# Nanobody design against Appr-1-p processing protein

Target, Appr-1-p processing protein: MTRGRAALLELMHRYMGIAKAENFVILDGVSLLEIQKLTYLLQAWGENLQLRFMRGRYGPYAENLNHVLQRMEGHYLRGYGDRSEHVLKLRPIQLMPNAAATAQIWVDKNAPGLREGFTAIEELLLGFSSPYGVELLSTVHWVAIESGLESMPTVADVIQGVQDWSNRKQELFTPNHIQRAYDQLAKHGWLKS

Starting nanobody, numbered sequentially: QVQLQESGGGLVMTGGSLRLSCAVSGRTLDDITIAWFRQAPGKEREFVSGMVWDGDSTYSADSVKDRFTISRDKTKNTVYLQMNSLKPEDTAVYYCAATDYAILTYIASPSFYQYWGQGTQVTVSS

In silico complex, binder last:
């Protein structure tokens, strides 16, 4: 168990609880798209996971997270091993029995400060705990903070930046939804560089 | 631009049948998940039936699963809802909805879908 593995497993567990509550669904796992966006947000919060996020087709994406997932396959999680499918079509990745409990014990003993990051993400995700919501939040955050805009970009600048990302994002994310995501990030203090 | 256009609604007697159509433009059916929702006056929008992009994985609400069938025609880029044995309780505006994501766990959640049609009225009279 490492800091990065414990953080990932606890994020997956907490996210499934929030998404169940908000969407009235039972999650048996978390998609790679959702995992990528959750870890992006934790690192953006301030946890140095040493992940190299880059502008991807589906929002911020870190290739080196794939090694962490591969090493956990069969030990703490299952269902990552088929990477041949399109990222939007990937099956949910499931926690192995007791993986969340093992990660929680490790965090309590070795890295109790991670709990502030988990709580900050849980508060941010209220109303956004779905594949669409986490892609929207992470994309808006990237444009506002990581893309080289001025330190206090307007919502209009951010809407334009999201629309310039790709034709897919322009069609997927309306200006109204980008506005809502911007406001959520601002309200919870995520737009401070 | 992804657009969804419903058709086939109307007035029908109890026990009758209708087939709703959802014509899709801007995406092929192999790239999207599509579902039907309905909303009766004074009620919240509810899931009726959905189909993942593979065309074989379908899900329907318990209240309709023995009576309604979702299907598609890839050559017409159109999804259908065949509604049989209609009841007055089926009276609602029926919406077609679509998403790029194929995460089956969310198929019945309205928030999963980003693209919505304008709706078509179905009225079942006694």
């Amino acid at each position: 168990m490492t800091r990065g593995r414990a953080a990932l497993l606890e994020l997956m567990h907490r996210y499934m609880g929030i998404a169940k509550a908000e969407n009235f669904v039972i999650l048996d796992g978390v998609s790679l798209l959702e995992i990528q966006k959750l870890t992006y947000l934790l690192q953006a919060w301030g946890e140095n996971l040493q992940l190299r996020f880059m502008r991807g087709r589906y929002g911020p994406y870190a290739e080196n997270l794939n090694h962490v997932l591969q090493r956990m396959e069969g030990h703490y999680l299952r269902g990552y091993g088929d990477r041949s499918e399109h990222v939007l079509k990937l099956r949910p990745i499931q926690l192995m029995p007791n993986a969340a409990a093992t990660a929680q014990i490790w965090v309590d003993k070795n890295a109790p400060g991670l709990r502030e990051g988990f709580t900050a993400i849980e508060e941010l995700l209220l109303g956004f705990s779905s594949p669409y919501g986490v892609e929207l939040l992470s994309t808006v955050h990237w444009v506002a903070i990581e893309s080289g805009l001025e330190s206090m970009p307007t919502v209009a600048d951010v809407i334009q930046g999201v629309q310039d990302w790709s034709n897919r994002k322009q069609e997927l994310f309306t200006p109204n939804h980008i506005q809502r995501a911007y406001d959520q990030l601002a309200k919870h203090g995520w737009l401070k560089s | 631009q992804v657009q969804l256009q419903e058709s086939g609604g109307g007035l029908v007697m109890t026990g009758g049948s209708l087939r709703l159509s959802c014509a899709v433009s801007g995406r092929t059916l192999d790239d999207i998940t599509i579902a039907w929702f309905r909303q009766a006056p004074g009620k919240e929008r509810e899931f009726v039936s959905g189909m993942v992009w593979d065309g074989d994985s379908t899900y329907s609400a318990d209240s309709v699963k023995d009576r309604f069938t979702i299907s598609r025609d890839k050559t017409k880029n159109t999804v259908y809802l065949q509604m049989n044995s209609l009841k007055p309780e089926d009276t609602a505006v029926y919406y077609c909805a679509a998403t790029d994501y194929a995460i089956l766990t969310y198929i019945a959640s309205p928030s999963f879908y980003q693209y919505w049609g304008q709706g078509t009225q179905v009225t079942v009279s006694s």

All structures and binding changes here are computed, with none confirmed by measurement.

## Design 1

Problem: The starting nanobody is the incumbent. What follows from swapping S to M at position 111 and Y to E at position 115, both in CDR3?

Solution: The design underperforms in silico. Binder S111 hydrogen-bonds to target N23, a role methionine fills poorly, while Y115 grazes target E171 and L172, where glutamate could meet charge repulsion. Either swap may be responsible; the variant cannot be placed reliably.

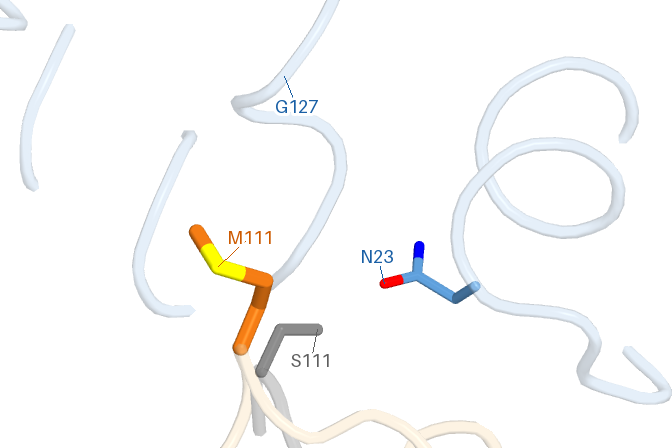
S to M at position 111 near target N23 and G127, with the old side chain gray, the new one orange and target residues blue. Each close-up shows one of several predicted models, with close polar atoms joined by dashes; the description keeps to bonds found in a majority of the models.

## Design 2

Problem: How does Y to F at position 106, in CDR3, compare with the incumbent?

Solution: It is a poorer predicted binder. Binder Y106 lies against target N23, V25, L27 and P131 and hydrogen-bonds to E34. Phenylalanine lacks only the hydroxyl, suggesting that this bond matters, though the new pose is uncertain.

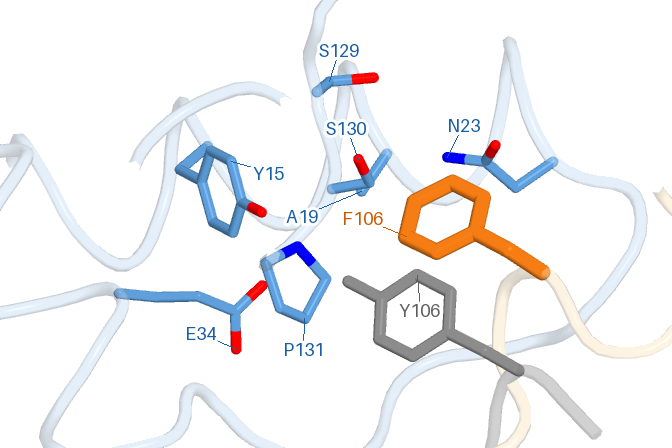
Y to F at position 106, with target N23, E34 and P131.

## Design 3

Problem: What about Y to M at position 106 with S to L at position 109, also in CDR3?

Solution: The pair is predicted to weaken binding. Methionine offers neither the tyrosine's ring nor its hydroxyl for target E34, and leucine adds bulk where binder S109 brushes target N23. No dependable pose emerges to help apportion blame.

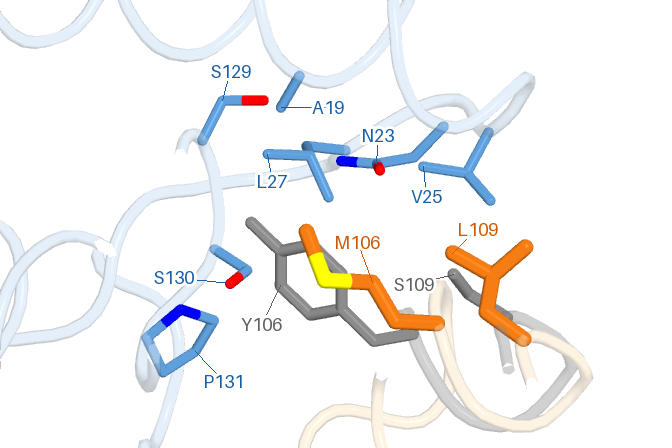
Y to M at position 106 and S to L at position 109, with target N23, V25 and P131.

## Design 4

Problem: How does Y to M at position 106 fare beside I to L at position 107?

Solution: This design underperforms in silico, with an unresolved pose. Binder I107 has no consistent target contact, so the lost tyrosine is the likelier cause. The starting nanobody remains the incumbent.

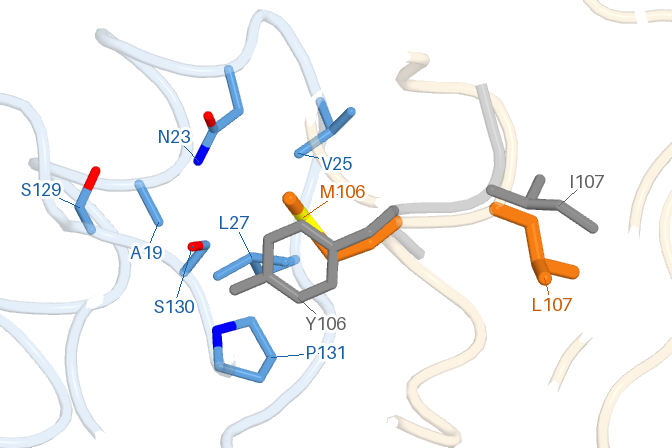
Y to M at position 106 and I to L at position 107, with target N23, L27 and P131.

## Design 5

Problem: What does T to S at position 105, in CDR3, do?

Solution: The swap is predicted to be advantageous and enters the incumbent. Binder T105 packs against target V25 and L27, whereas serine only skims V25 through D28 and P92. Neighboring binder Y106 gains a hydrogen bond to target Y15 and packing against E34, so removing a methyl may let the loop settle better.

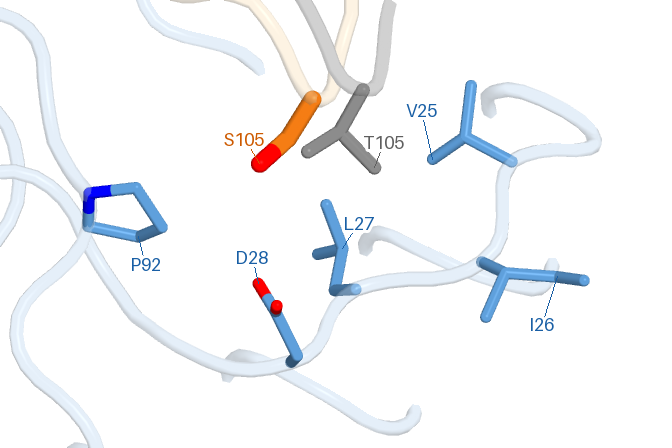
T to S at position 105, with target V25, I26, L27, D28 and P92.

## Design 6

Problem: What happens with D to Y at position 100 and F to R at position 112, both in CDR3?

Solution: The pair is predicted to be severely damaging. Neutral tyrosine cannot reproduce binder D100's salt bridge to target R168, and arginine brings charge to where binder F112 lightly meets target P131. Either could matter, and the modelled complex is unreliable.

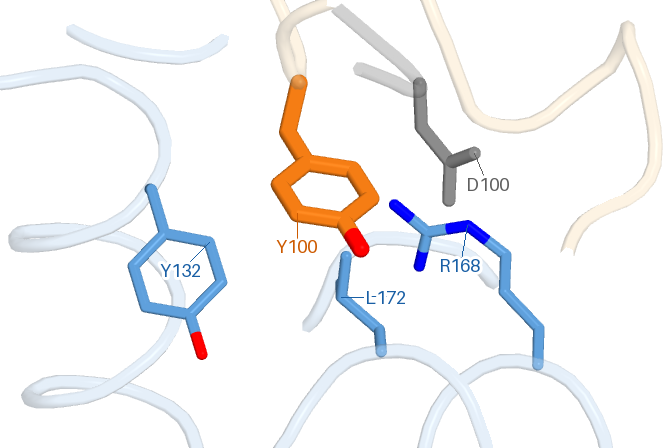
D to Y at position 100, with target Y132, R168 and L172.

## Design 7

Problem: How does Y to L at position 106 perform alone?

Solution: It is a much poorer predicted binder, with no clear placement. Leucine cannot supply the tyrosine's hydrogen bonds to target Y15 and E34, nor its flat face against V25, L27 and P131. Hydrophobicity alone appears insufficient.

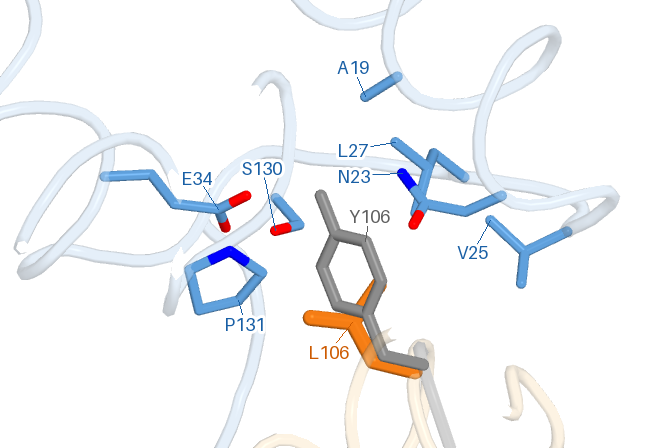
Y to L at position 106, overlaid on the incumbent's pose, with target V25, L27, E34 and P131.

## Design 8

Problem: What results from Y to R at position 106 with S to R at position 109?

Solution: The design greatly underperforms in silico. Arginine might in principle pair with target E34, but it sacrifices the aromatic ring. The other arginine replaces binder S109, which now hydrogen-bonds to target N23's backbone. Both may fit badly, though no trustworthy pose shows how.

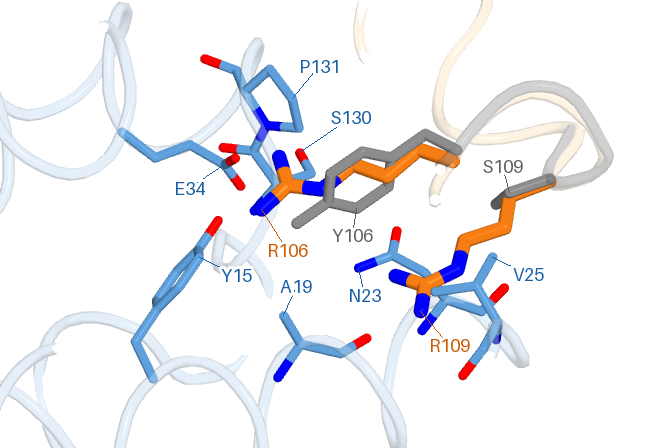
Y to R at position 106 and S to R at position 109, overlaid on the incumbent's pose, with target Y15, N23 and E34.

## Design 9

Problem: What is the effect of A to P at position 102 and L to I at position 104, both in CDR3?

Solution: Together they are predicted to strengthen binding, and both carry forward. Proline rests on target L90, which alanine only grazes, and binder Y101 gains packing against target Y58. Position 104 makes no stable contact before or after. Proline may add nonpolar surface and stiffen the loop, but its contribution is not isolated.

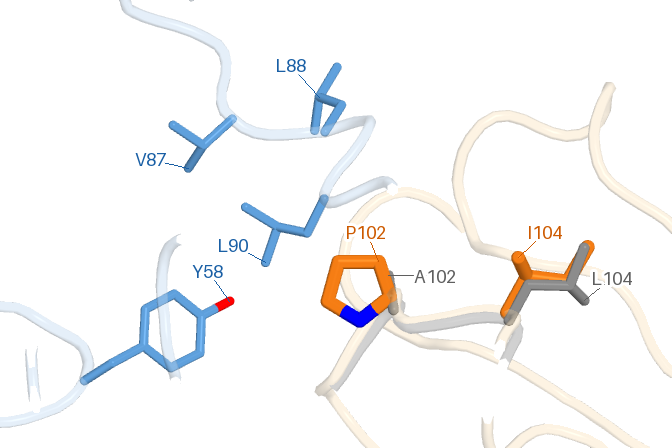
A to P at position 102 and L to I at position 104, with target Y58, L88 and L90.

## Design 10

Problem: How does D to I at position 54, in CDR2, fare with Y to F at position 106?

Solution: Predicted binding weakens sharply, and the pose is doubtful. Binder D54 has no lasting target contact to lose, whereas phenylalanine again forfeits the hydrogen bond to target E34. That loss is plausibly involved, although position 54 could contribute.

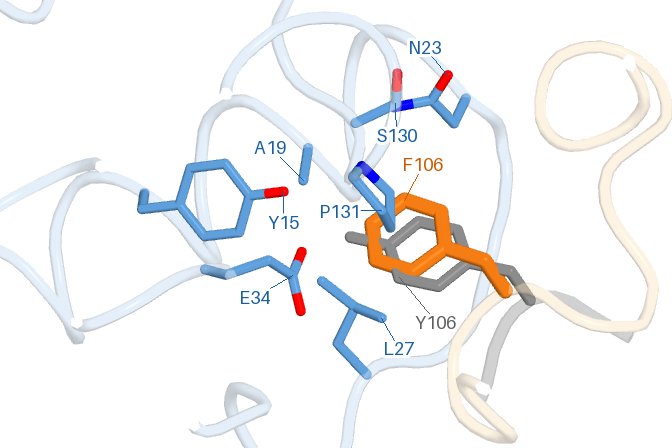
Y to F at position 106, with target Y15, N23, E34 and P131.

## Design 11

Problem: What does S to D at position 109 do?

Solution: It is predicted to be highly damaging. In this incumbent, binder S109 only brushes target N23 and V25, which hardly explains so large an effect. A larger, charged group may be awkward beside this loop, but the variant has no credible pose to check.

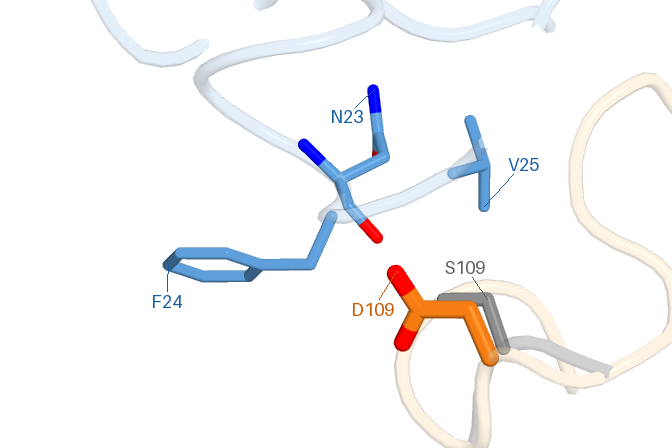
S to D at position 109, overlaid on the incumbent's pose, with target N23, F24 and V25.

## Design 12

Problem: What follows from D to W at position 31, in CDR1, and G to V at position 55, in CDR2?

Solution: The design outperforms the incumbent in silico and replaces it. Neither original residue consistently reaches the target. Valine now packs against target L90, and tryptophan lightly touches Y58 and L90. Extra nonpolar cover around that leucine probably helps, with the credit undivided.

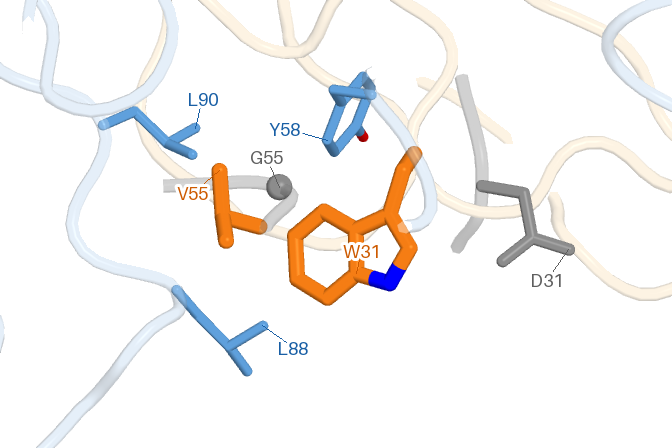
D to W at position 31 and G to V at position 55, with target Y58, L88 and L90.

## Design 13

Problem: How do P to A at position 102 and Y to M at position 106 compare with the incumbent?

Solution: They make a far poorer predicted binder, which cannot be positioned with confidence. Alanine trims the proline that contacts target Y58 and L90, while methionine removes the tyrosine bonded to target E34. Both losses could count.

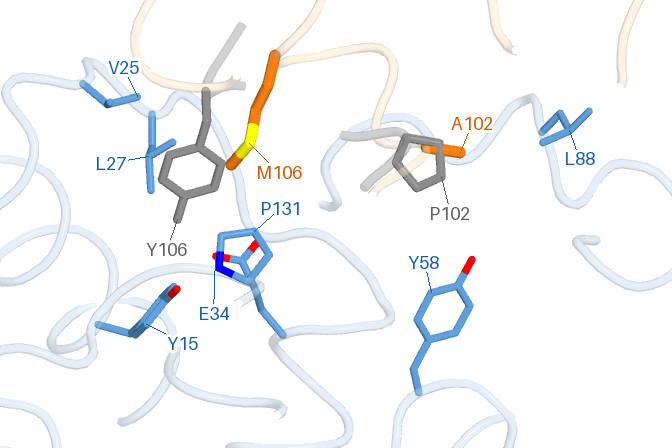
P to A at position 102 and Y to M at position 106, with target E34, Y58 and P131.

## Design 14

Problem: What about D to L at position 30, in CDR1, with Y to N at position 101, in CDR3?

Solution: This pair greatly underperforms in silico, leaving the pose unsettled. Binder Y101 nestles among target L33, Y58, P131 and Y132 and hydrogen-bonds to E135; asparagine is probably too short to do both. Binder D30 merely grazes target R57, making it the weaker suspect.

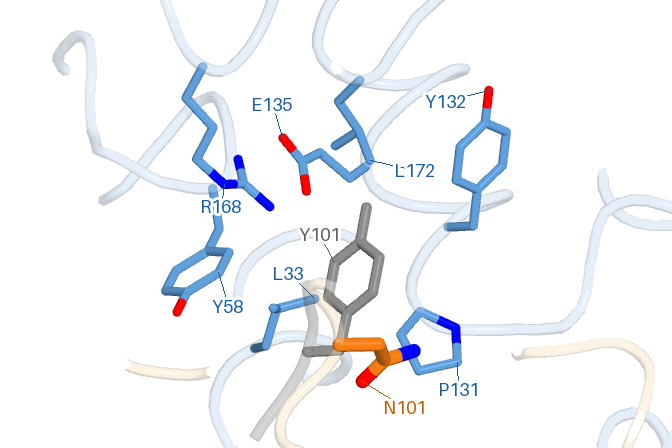
Y to N at position 101, overlaid on the incumbent's pose, with target L33, Y58, Y132 and E135.

## Design 15

Problem: What happens with Y to V at position 101 and Q to F at position 114, both in CDR3?

Solution: The swaps are predicted to weaken binding substantially. Valine lacks the tyrosine's reach and its hydroxyl for target E135. Phenylalanine may also disturb binder Q114's packing against target Y132; the geometry is too uncertain to tell.

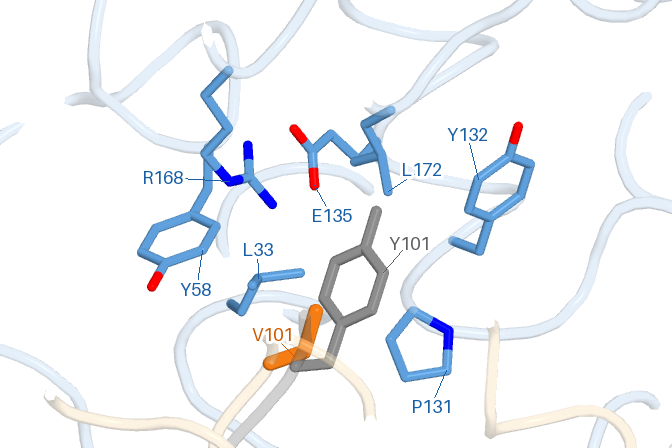
Y to V at position 101, with target L33, P131, Y132 and E135.

## Design 16

Problem: How do S to N at position 111 and Y to W at position 115 perform?

Solution: The result is a better predicted binder and becomes the incumbent. Tryptophan packs against target E171 and L172, where tyrosine only skims E171. Asparagine lightly touches target E22 and N23, much as serine does N23. Elsewhere, binder Y101 reaches target L172, and binder I104 and S109 hydrogen-bond to the backbones of target L90 and F24, respectively. The larger ring may drive the gain, but neither swap is tested alone.

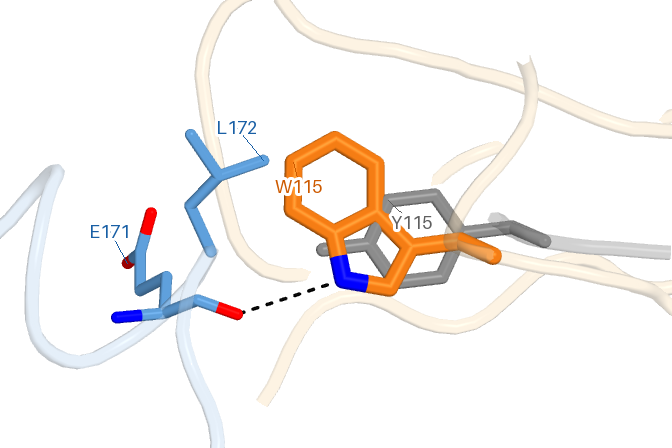
Y to W at position 115, with target E171 and L172.

## Design 17

Problem: What results from Y to L at position 101 with I to N at position 103?

Solution: The combination is predicted to be very damaging. Leucine retains target P131, Y132 and L172 but loses L33, Y58 and the hydrogen bond to E135. Asparagine trades isoleucine's packing on target S31, L33 and P131 for hydrogen bonds to G29, E34 and L90. Binder V55 also leaves target L90, and binder R27 approaches the like-charged target R168. The new polar contacts apparently fail to compensate.

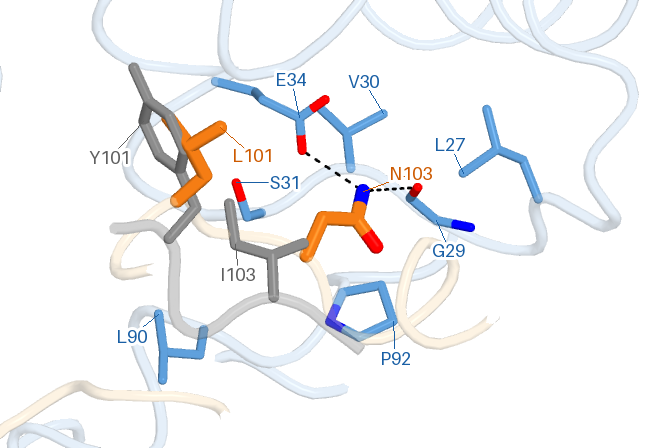
Y to L at position 101 and I to N at position 103, with target G29, S31, E34 and L90.

## Design 18

Problem: How does Y to F at position 106 fare with F to Y at position 112?

Solution: It underperforms the incumbent in silico by a wide margin. Binder F106 keeps target N23, S130 and P131 but loses V25 and E34, including the hydrogen bond. Binder Y112 sits more firmly on target P131, while binder S109 loses its bond to target F24. As in design 2, the missing hydroxyl is the likely liability.

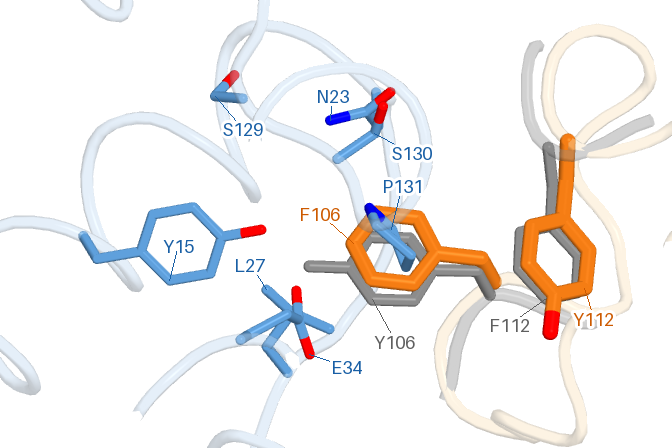
Y to F at position 106 and F to Y at position 112, with target N23, E34, S130 and P131.

## What this target favors

Design 16 is the overall best, a far better predicted binder than the start, with a confidently modelled interface. It combines the swaps from designs 5, 9, 12 and 16.

Final nanobody: QVQLQESGGGLVMTGGSLRLSCAVSGRTLDWITIAWFRQAPGKEREFVSGMVWDVDSTYSADSVKDRFTISRDKTKNTVYLQMNSLKPEDTAVYYCAATDYPIISYIASPNFYQWWGQGTQVTVSS

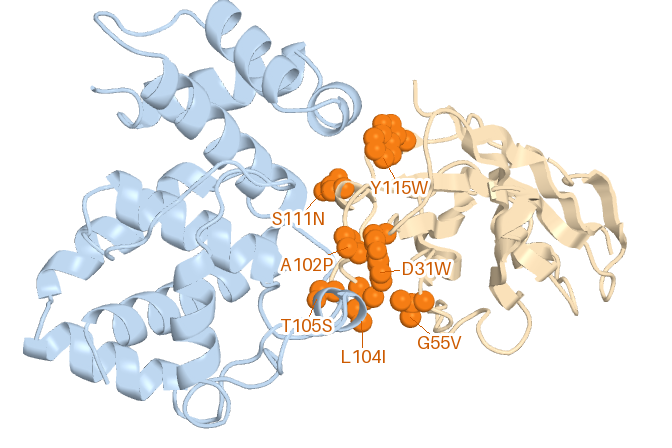
The whole final complex, with the target pale blue, the binder pale orange and side chains that differ from the start as orange spheres.

The predictions favor tyrosines at binder positions 101 and 106, each combining ring packing with a hydrogen bond, to target E135 and E34 respectively. The evidence is firmest at 106, where lone swaps underperform; position 101 changes only alongside other swaps.

Around these anchors, the models favor nonpolar side chains: binder W31, V55, P102 and I104 against target L90, binder I103 against target L33 and P131, and binder W115 against target E171 and L172. Small serines suit binder positions 105 and 109 beside the target's F24 to I26 backbone, and acidic binder D100 complements target R57 and R168.

The predictions argue against replacing either tyrosine or putting charge at position 109 and, less directly, against neutralizing position 100 or making position 103 polar.